Improving a minibinder against an HPt domain-containing protein

The target was an HPt domain-containing protein from Colwelliaceae.

Target sequence: MDFLDDTLIEQYLDVLGFDVFLQTVALYVEQSSIYLQQLDQAIEQQDYAMWQESCHILKSASGNTGLKQVFSKAGELEYSTQEFTKLAQGLAELKQLNKVSIERIQKRLA

Starting minibinder: QLSDETKDEMTEKLKSVVRDLKNGNLESAADKIKEVIEILADESDDDDTDLYYFYRDLDENRGSDNFRSIIIRIVHFLISKIIQ

Co-folded model of the target and the binder:
């Protein structure tokens, strides 16, 4: 699976232009950091509802930004019923996928 | 279903919302989002329930710590609707 949805990104660039799309990516970077922190908090509080809500929001934001690997992983974790020890491993993977995906889309826009 | 002219109007409003977000003008951003929602509601009545909840979320969260995040979520949704 590719990291970037090139078709969606080209549609964004065509409709919004480069500068505005770059700003929407910056907004995603800010928001993804918040939701990943909320996932850390859900583990600390053992709160499955907070976990599922934060995964759902990140899944939607990443999908709408064209980050396919983050979308897929967040969706996988949203519906998981595993213990939080296992979910913490999944969160570490999600954080790494988000970091790489942000680097890839920023490089594509450089 | 949306005409090219309507999509262009909504696109320019959403670009202005993104600029407002960059500048910290959350009230102006929210007002423009409501204008886009109203345009969509007139053109695409089948999705009124989702648009109603966005409208309500903006009003209920005005001035809260979550307001910026809610605006950004709605902006990304609205842009995706125009692109599709």
């Amino acid at each position: 699976m590719d990291f970037l949805d090139d078709t969606l990104i080209e549609q964004y660039l065509d409709v919004l232009g480069f500068d505005v799309f770059l700003q929407t990516v910056a907004l995603y970077v800010e928001q993804s950091s918040i939701y990943l922190q909320q996932l850390d908090q859900a583990i600390e509080q053992q709160d499955y509802a907070m976990w599922q809500e934060s995964c759902h929001i990140l899944k939607s934001a990443s999908g709408n930004t064209g980050l396919k690997q983050v979308f897929s992983k967040a969706g996988e974790l949203e519906y998981s019923t595993q213990e939080f020890t296992k979910l913490a491993q999944g969160l570490a993977e999600l954080k790494q996928l988000n970091k790489v995906s942000i680097e890839r889309i920023q490089k594509r826009l450089a | 279903q949306l005409s090219d002219e309507t999509k262009d109007e909504m696109t320019e409003k959403l670009k202005s919302v993104v600029r407002d977000l960059k500048n910290g003008n959350l009230e102006s951003a929210a007002d423009k989002i409501k204008e886009v929602i109203e345009i969509l509601a007139d053109e695409s009545d089948d999705d009124d329930t989702d648009l109603y909840y966005f409208y309500r979320d903006l009003d209920e969260n005005r001035g809260s710590d979550n307001f910026r995040s809610i605006i950004i979520r709605i902006v990304h949704f609205l842009i995706s609707k125009i692109i599709q």

All structures and binding effects described here, however plausible, were computed rather than measured.

The first variant, V18W in binder helix 1, ranked far worse than the starting design. Valine had rested against target V20, Q23 and T24. Tryptophan kept only V20 and reached target L27, which lost its contact with binder L21. Despite new packing from binder H76 and I83, the large ring probably fitted this site poorly.

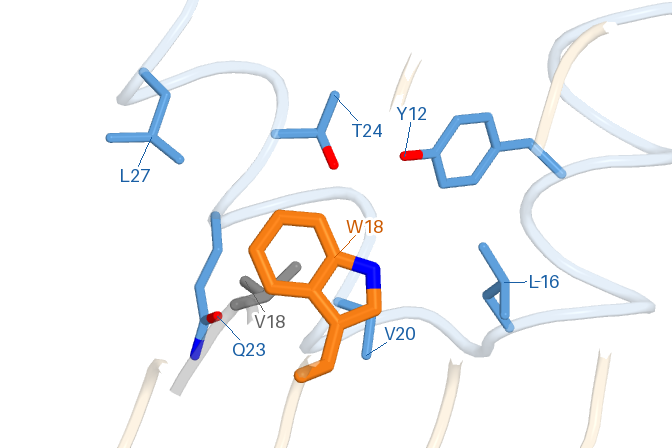
V18W near target V20, Q23, T24 and L27, with the old side chain gray, the new one orange and target residues blue. The close-ups each come from a single predicted structure, whose polar contacts are dashed; the discussion ignores those that don't recur across predictions.

F77H, in helix 4, left predicted affinity about the same. Both rings only grazed target N64, suggesting a peripheral position. Binder H76 gained packing against target Y28, but the starting design remained the current lead.

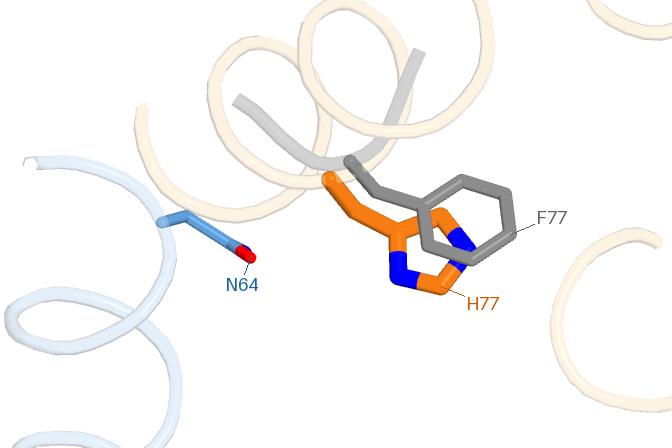
F77H beside target N64.

With K15L in helix 1, the design ranked far worse. Lysine had lain against target L16 and V20, hydrophobic partners that might seem to suit leucine. The variant could not be placed reliably on the target, however, so no new contacts could explain the loss.

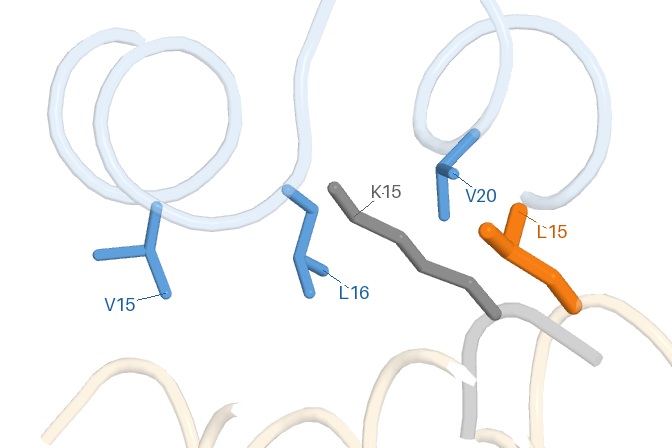
K15L with target V15, L16 and V20.

L21V, further along helix 1, made no real difference to the ranking and was not kept. Valine still reached target L27, so a shorter aliphatic side chain apparently sufficed.

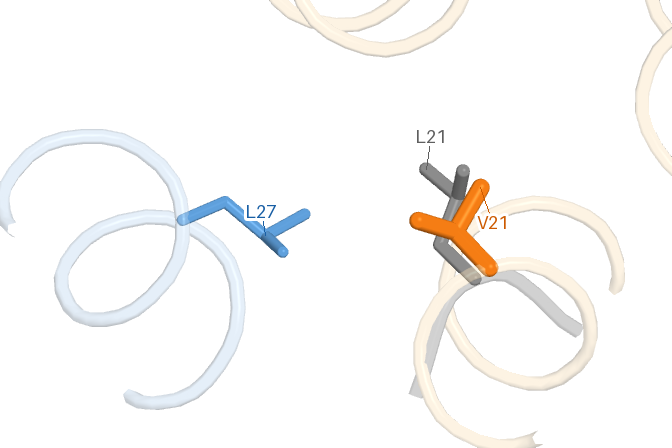
L21V next to target L27.

Predicted affinity also held steady with the neighbouring K22Y. Lysine had only brushed target Q23, while tyrosine settled against both Q23 and A26. The added contact brought no evident benefit, and lysine stayed.

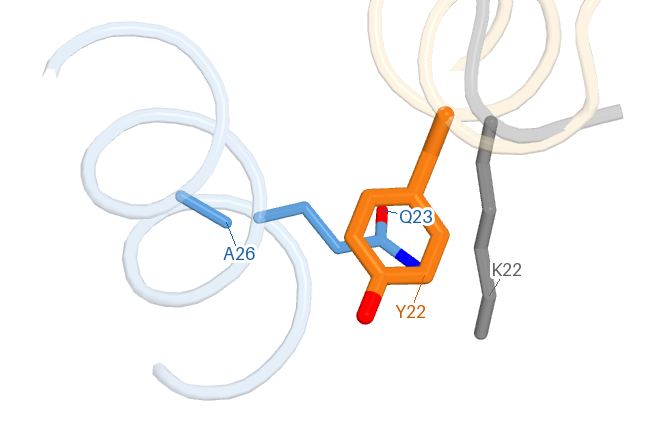
K22Y with target Q23 and A26.

H76F, in helix 4, made the modelled interaction stronger. Histidine had sat loosely among target Y12, T24, L27, Y28 and N64, whereas phenylalanine packed against L27, Y28 and A61. This largely nonpolar patch probably preferred a ring with no polar nitrogens to bury. The variant became the current lead.

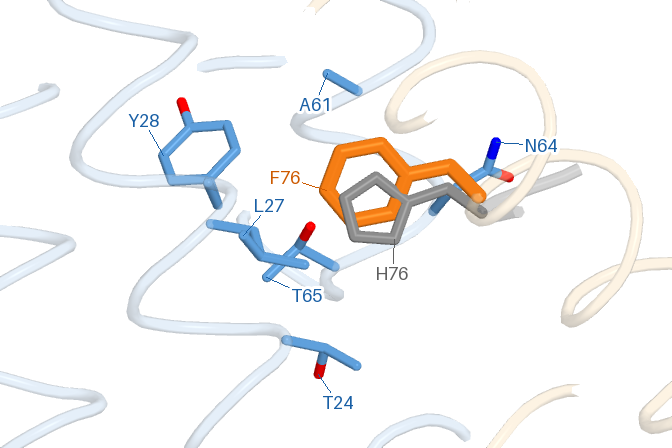
H76F among target T24, L27, Y28 and A61.

Adding a hydroxyl to that ring with F76Y gave about the same rank as the current lead. Tyrosine hydrogen-bonded to the backbone of target T24 and Y28 and lay against A61 and N64, but gave up packing on L27 and Y28. The new bonds may only have repaid the cost of removing water from the hydroxyl. Phenylalanine was retained.

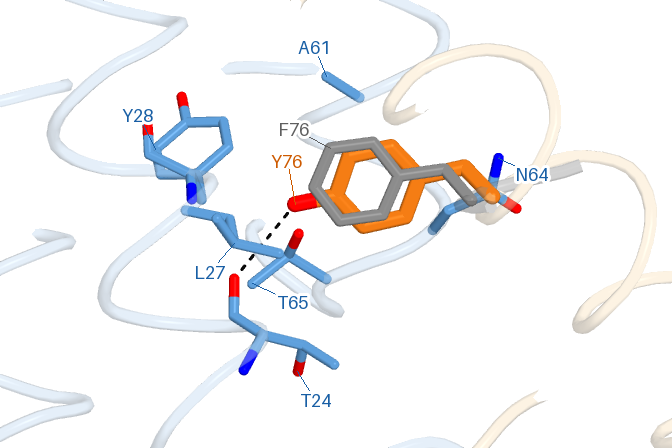
F76Y with target T24, Y28, A61 and N64.

Predicted affinity increased with I79L, a turn further along helix 4. Leucine met the same target residues as isoleucine, Y12 and L16, while binder F76 exchanged target L27 for T24. Moving the side chain's branch point may have let this hydrophobic cluster settle more comfortably. I79L joined H76F in the current lead.

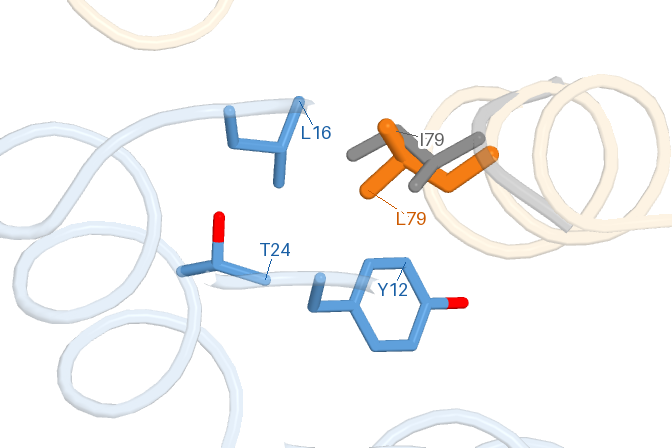
I79L near target Y12, L16 and T24.

S69N, earlier in helix 4, left the modelled interaction essentially unchanged and was set aside. Asparagine preserved serine's hydrogen bond to target Q31, which probably explained the tolerance. Target L27 meanwhile gained contact with binder F76 and lost it with binder L21.

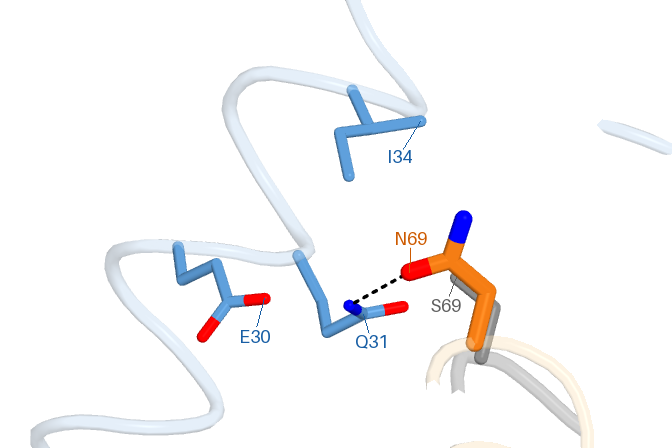
S69N with target E30, Q31 and I34.

The combination L21Y/I72W/R73Y/I83M, spanning helices 1 and 4, lowered predicted affinity sharply. Binder Y21 kept target L27 and added a hydrogen bond to Q31, and W72 spread beyond isoleucine's partners, target L27 and Q31, to Y28, Y35 and A61. M83 preserved the existing contacts. However, Y73 lost arginine's packing on target I57, and binder F76 came off target Y28. The added rings may have disturbed a good fit, though no single substitution could be blamed.

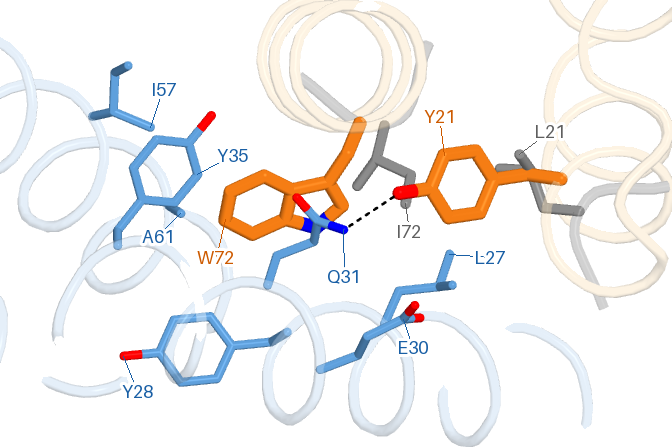
I72W and L21Y with target L27, Y28, Q31, Y35 and A61.

K15M made the modelled interaction much weaker. Methionine lay against target V20 and Q23 instead of L16 and V20, and the binder shifted: its T11 moved from target V15 to L16 and V20, and its V18 lost target V20 and Q23. Together with K15L, this suggested that lysine helped position helix 1 in a way these nonpolar replacements could not.

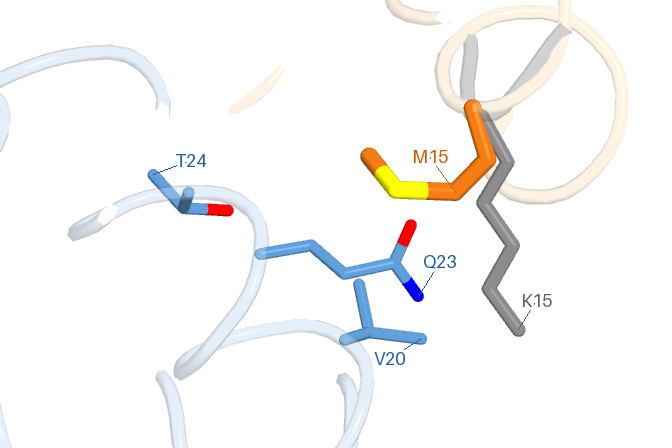
K15M near target V20, Q23 and T24, with the old binder overlaid on the new pose.

R68Q, in helix 4, ranked far below the current lead. Arginine had formed a salt bridge with target E30. Glutamine still hydrogen-bonded to that glutamate, but a neutral amide was apparently a poor replacement for a positive charge.

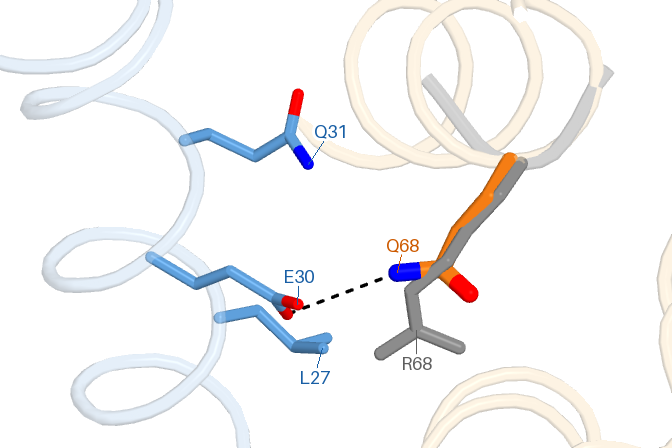
R68Q with target L27, E30 and Q31.

Predicted affinity was also much lower with R68M. Methionine, long but uncharged, lost the salt bridge and merely skimmed target Q31. Further along the helix, binder F76 lost target Y28 and binder I83 lost target Q11.

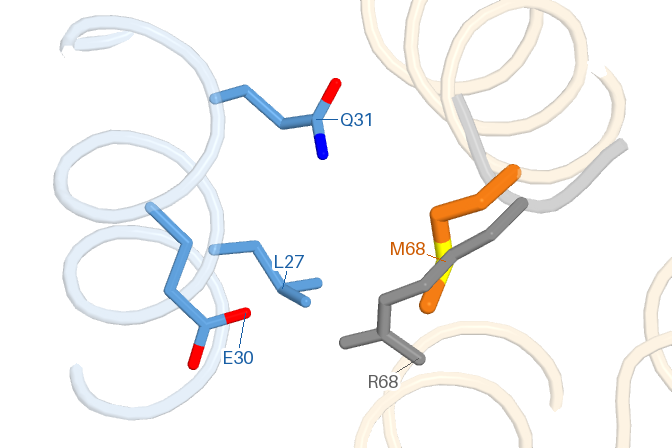
R68M beside target L27, E30 and Q31.

R68N likewise weakened the modelled interaction greatly. The short amide made no bond to target E30 and only glancing contact with Q31, and new packing of binder K22 on target L27 did not compensate. Each neutral replacement pointed to the charge pair as the likely missing feature, and R68 stayed.

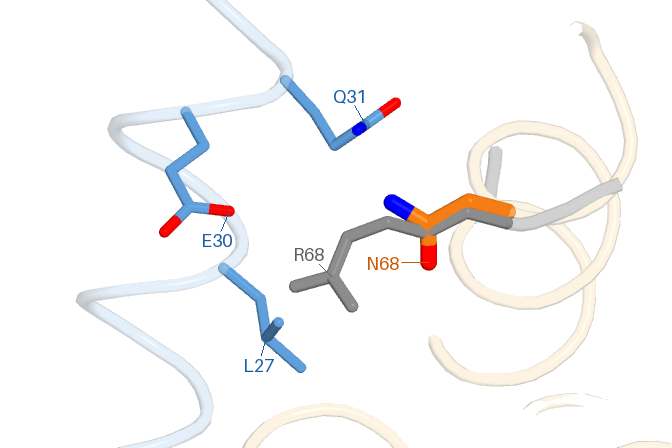
R68N near target L27, E30 and Q31.

S69T ranked about level with the current lead and was not adopted. Threonine kept the hydrogen bond to target Q31 and added packing against it. As with asparagine, a small polar side chain seemed to be enough.

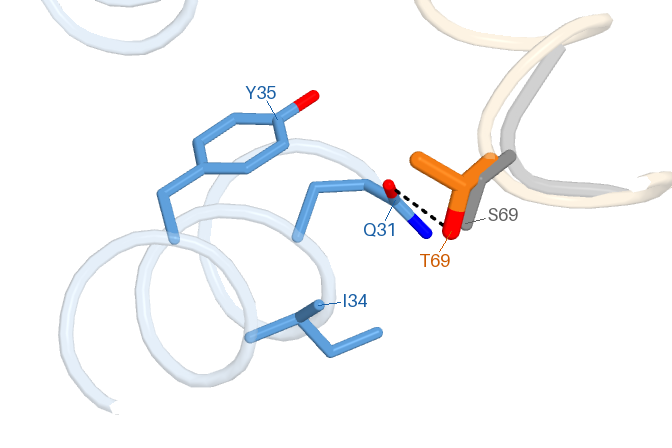
S69T with target Q31, I34 and Y35.

I72N/F76Y/L79W/I82M, all in helix 4, ranked far worse, and the model found no dependable binding arrangement. In the current lead, I72 had covered target L27 and Q31, F76 target T24, Y28 and N64, and L79 target Y12 and L16, while I82 hardly reached target V15. F76Y alone had been neutral in an earlier design, so polarity at 72 or bulk at 79 were plausible causes, but neither was tested separately.

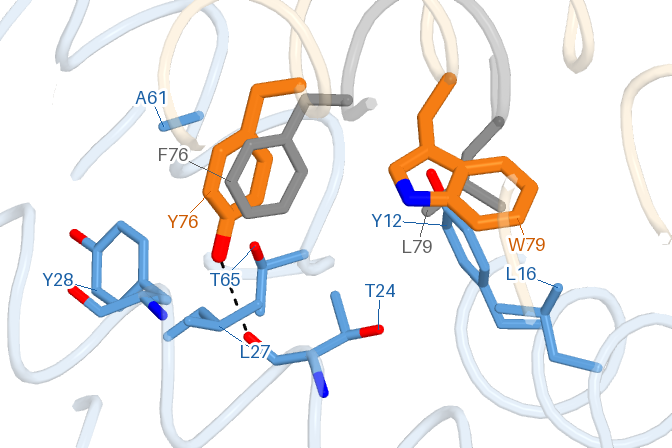
F76Y and L79W among target Y12, L16, T24 and Y28.

With T11I/K22I/I33V/S80G, predicted affinity was higher. In helix 1, I11 kept threonine's contact with target V15, now with a fully nonpolar side chain, and I22 added target L27 to the Q23 packing that lysine made in the current lead. Position 33, in helix 2, had no consistent target contact before or after, and position 80, in helix 4, still only grazed target Y12 and N64. Binder I83 also gained target L16. Better hydrophobic matching was a reasonable explanation, although the credit belonged to the set, and all four substitutions were carried forward.

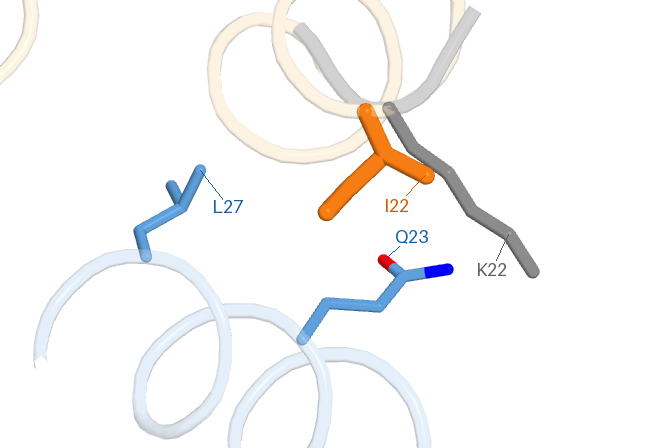
K22I with target Q23 and L27.

V18I/I72W/R73Y/Q84E decreased predicted affinity steeply and was discarded. Binder I18 kept target V20 but traded Q23 for L16 and T24. Y73 moved from target I57 to S60, and loop residue 84 lost its faint contacts with target L8 and N64. W72 left target Q31 and took up Y28 and A61, the very residues that binder F76 lost. Both variants containing I72W/R73Y thus pulled F76 off target Y28, hinting that the rings at 72 and 76 competed for one patch, though neither variant isolated the cause.

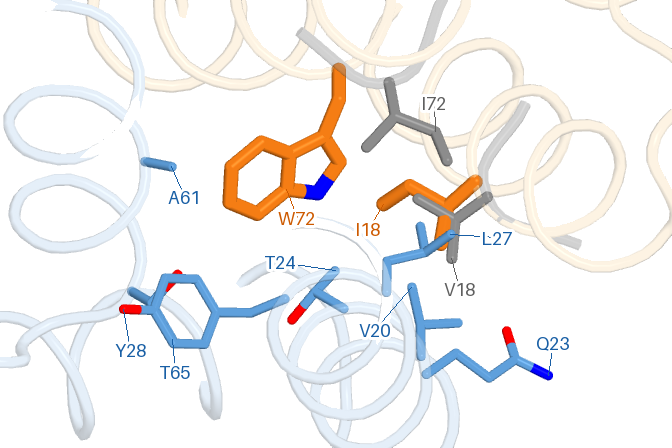
I72W and V18I with target V20, T24, L27, Y28 and A61.

The best design overall carried T11I/K22I/I33V/H76F/I79L/S80G. It ranked far better than the starting design, and its interface was predicted with confidence.

Final sequence: QLSDETKDEMIEKLKSVVRDLINGNLESAADKVKEVIEILADESDDDDTDLYYFYRDLDENRGSDNFRSIIIRIVFFLLGKIIQ

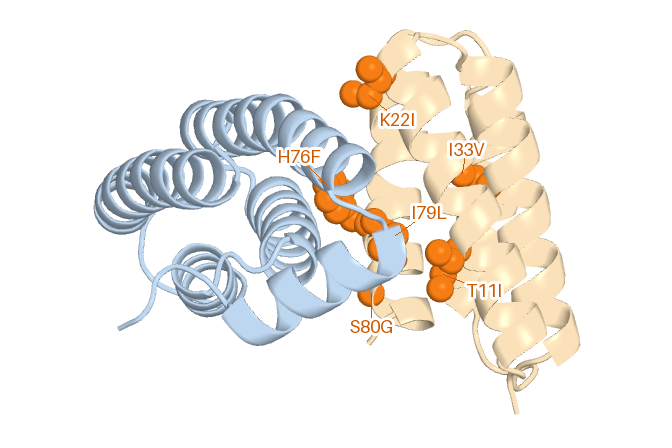
The whole final complex, with the target pale blue, the binder pale orange and side chains that differ from the start as orange spheres.

The predictions favored a binder that laid helices 1 and 4 across the target's helices, mostly through moderately sized nonpolar side chains. On helix 4, the individually supported gains were phenylalanine at 76, finally against target T24, Y28 and A61 with a backbone hydrogen bond to N64, and leucine at 79, against target L16. Around them, I72 met target L27 and Q31, R73 met target I57, and I83 met target Y12, V15 and L16. Arginine was strongly preferred at 68, opposite target E30, whereas serine, threonine or asparagine at 69 could each supply the hydrogen bond to target Q31.

On helix 1, the predictions favored lysine at 15 and a compact valine at 18, both beside target V20, with leucine or valine at 21 against target L27. Isoleucines at 11 and 22 were supported only as part of a group. The changes to avoid were neutral residues at 68, nonpolar replacements at 15, tryptophan at 18 and, less certainly, extra aromatic bulk around binder F76. Reaching more target residues did not by itself raise predicted affinity.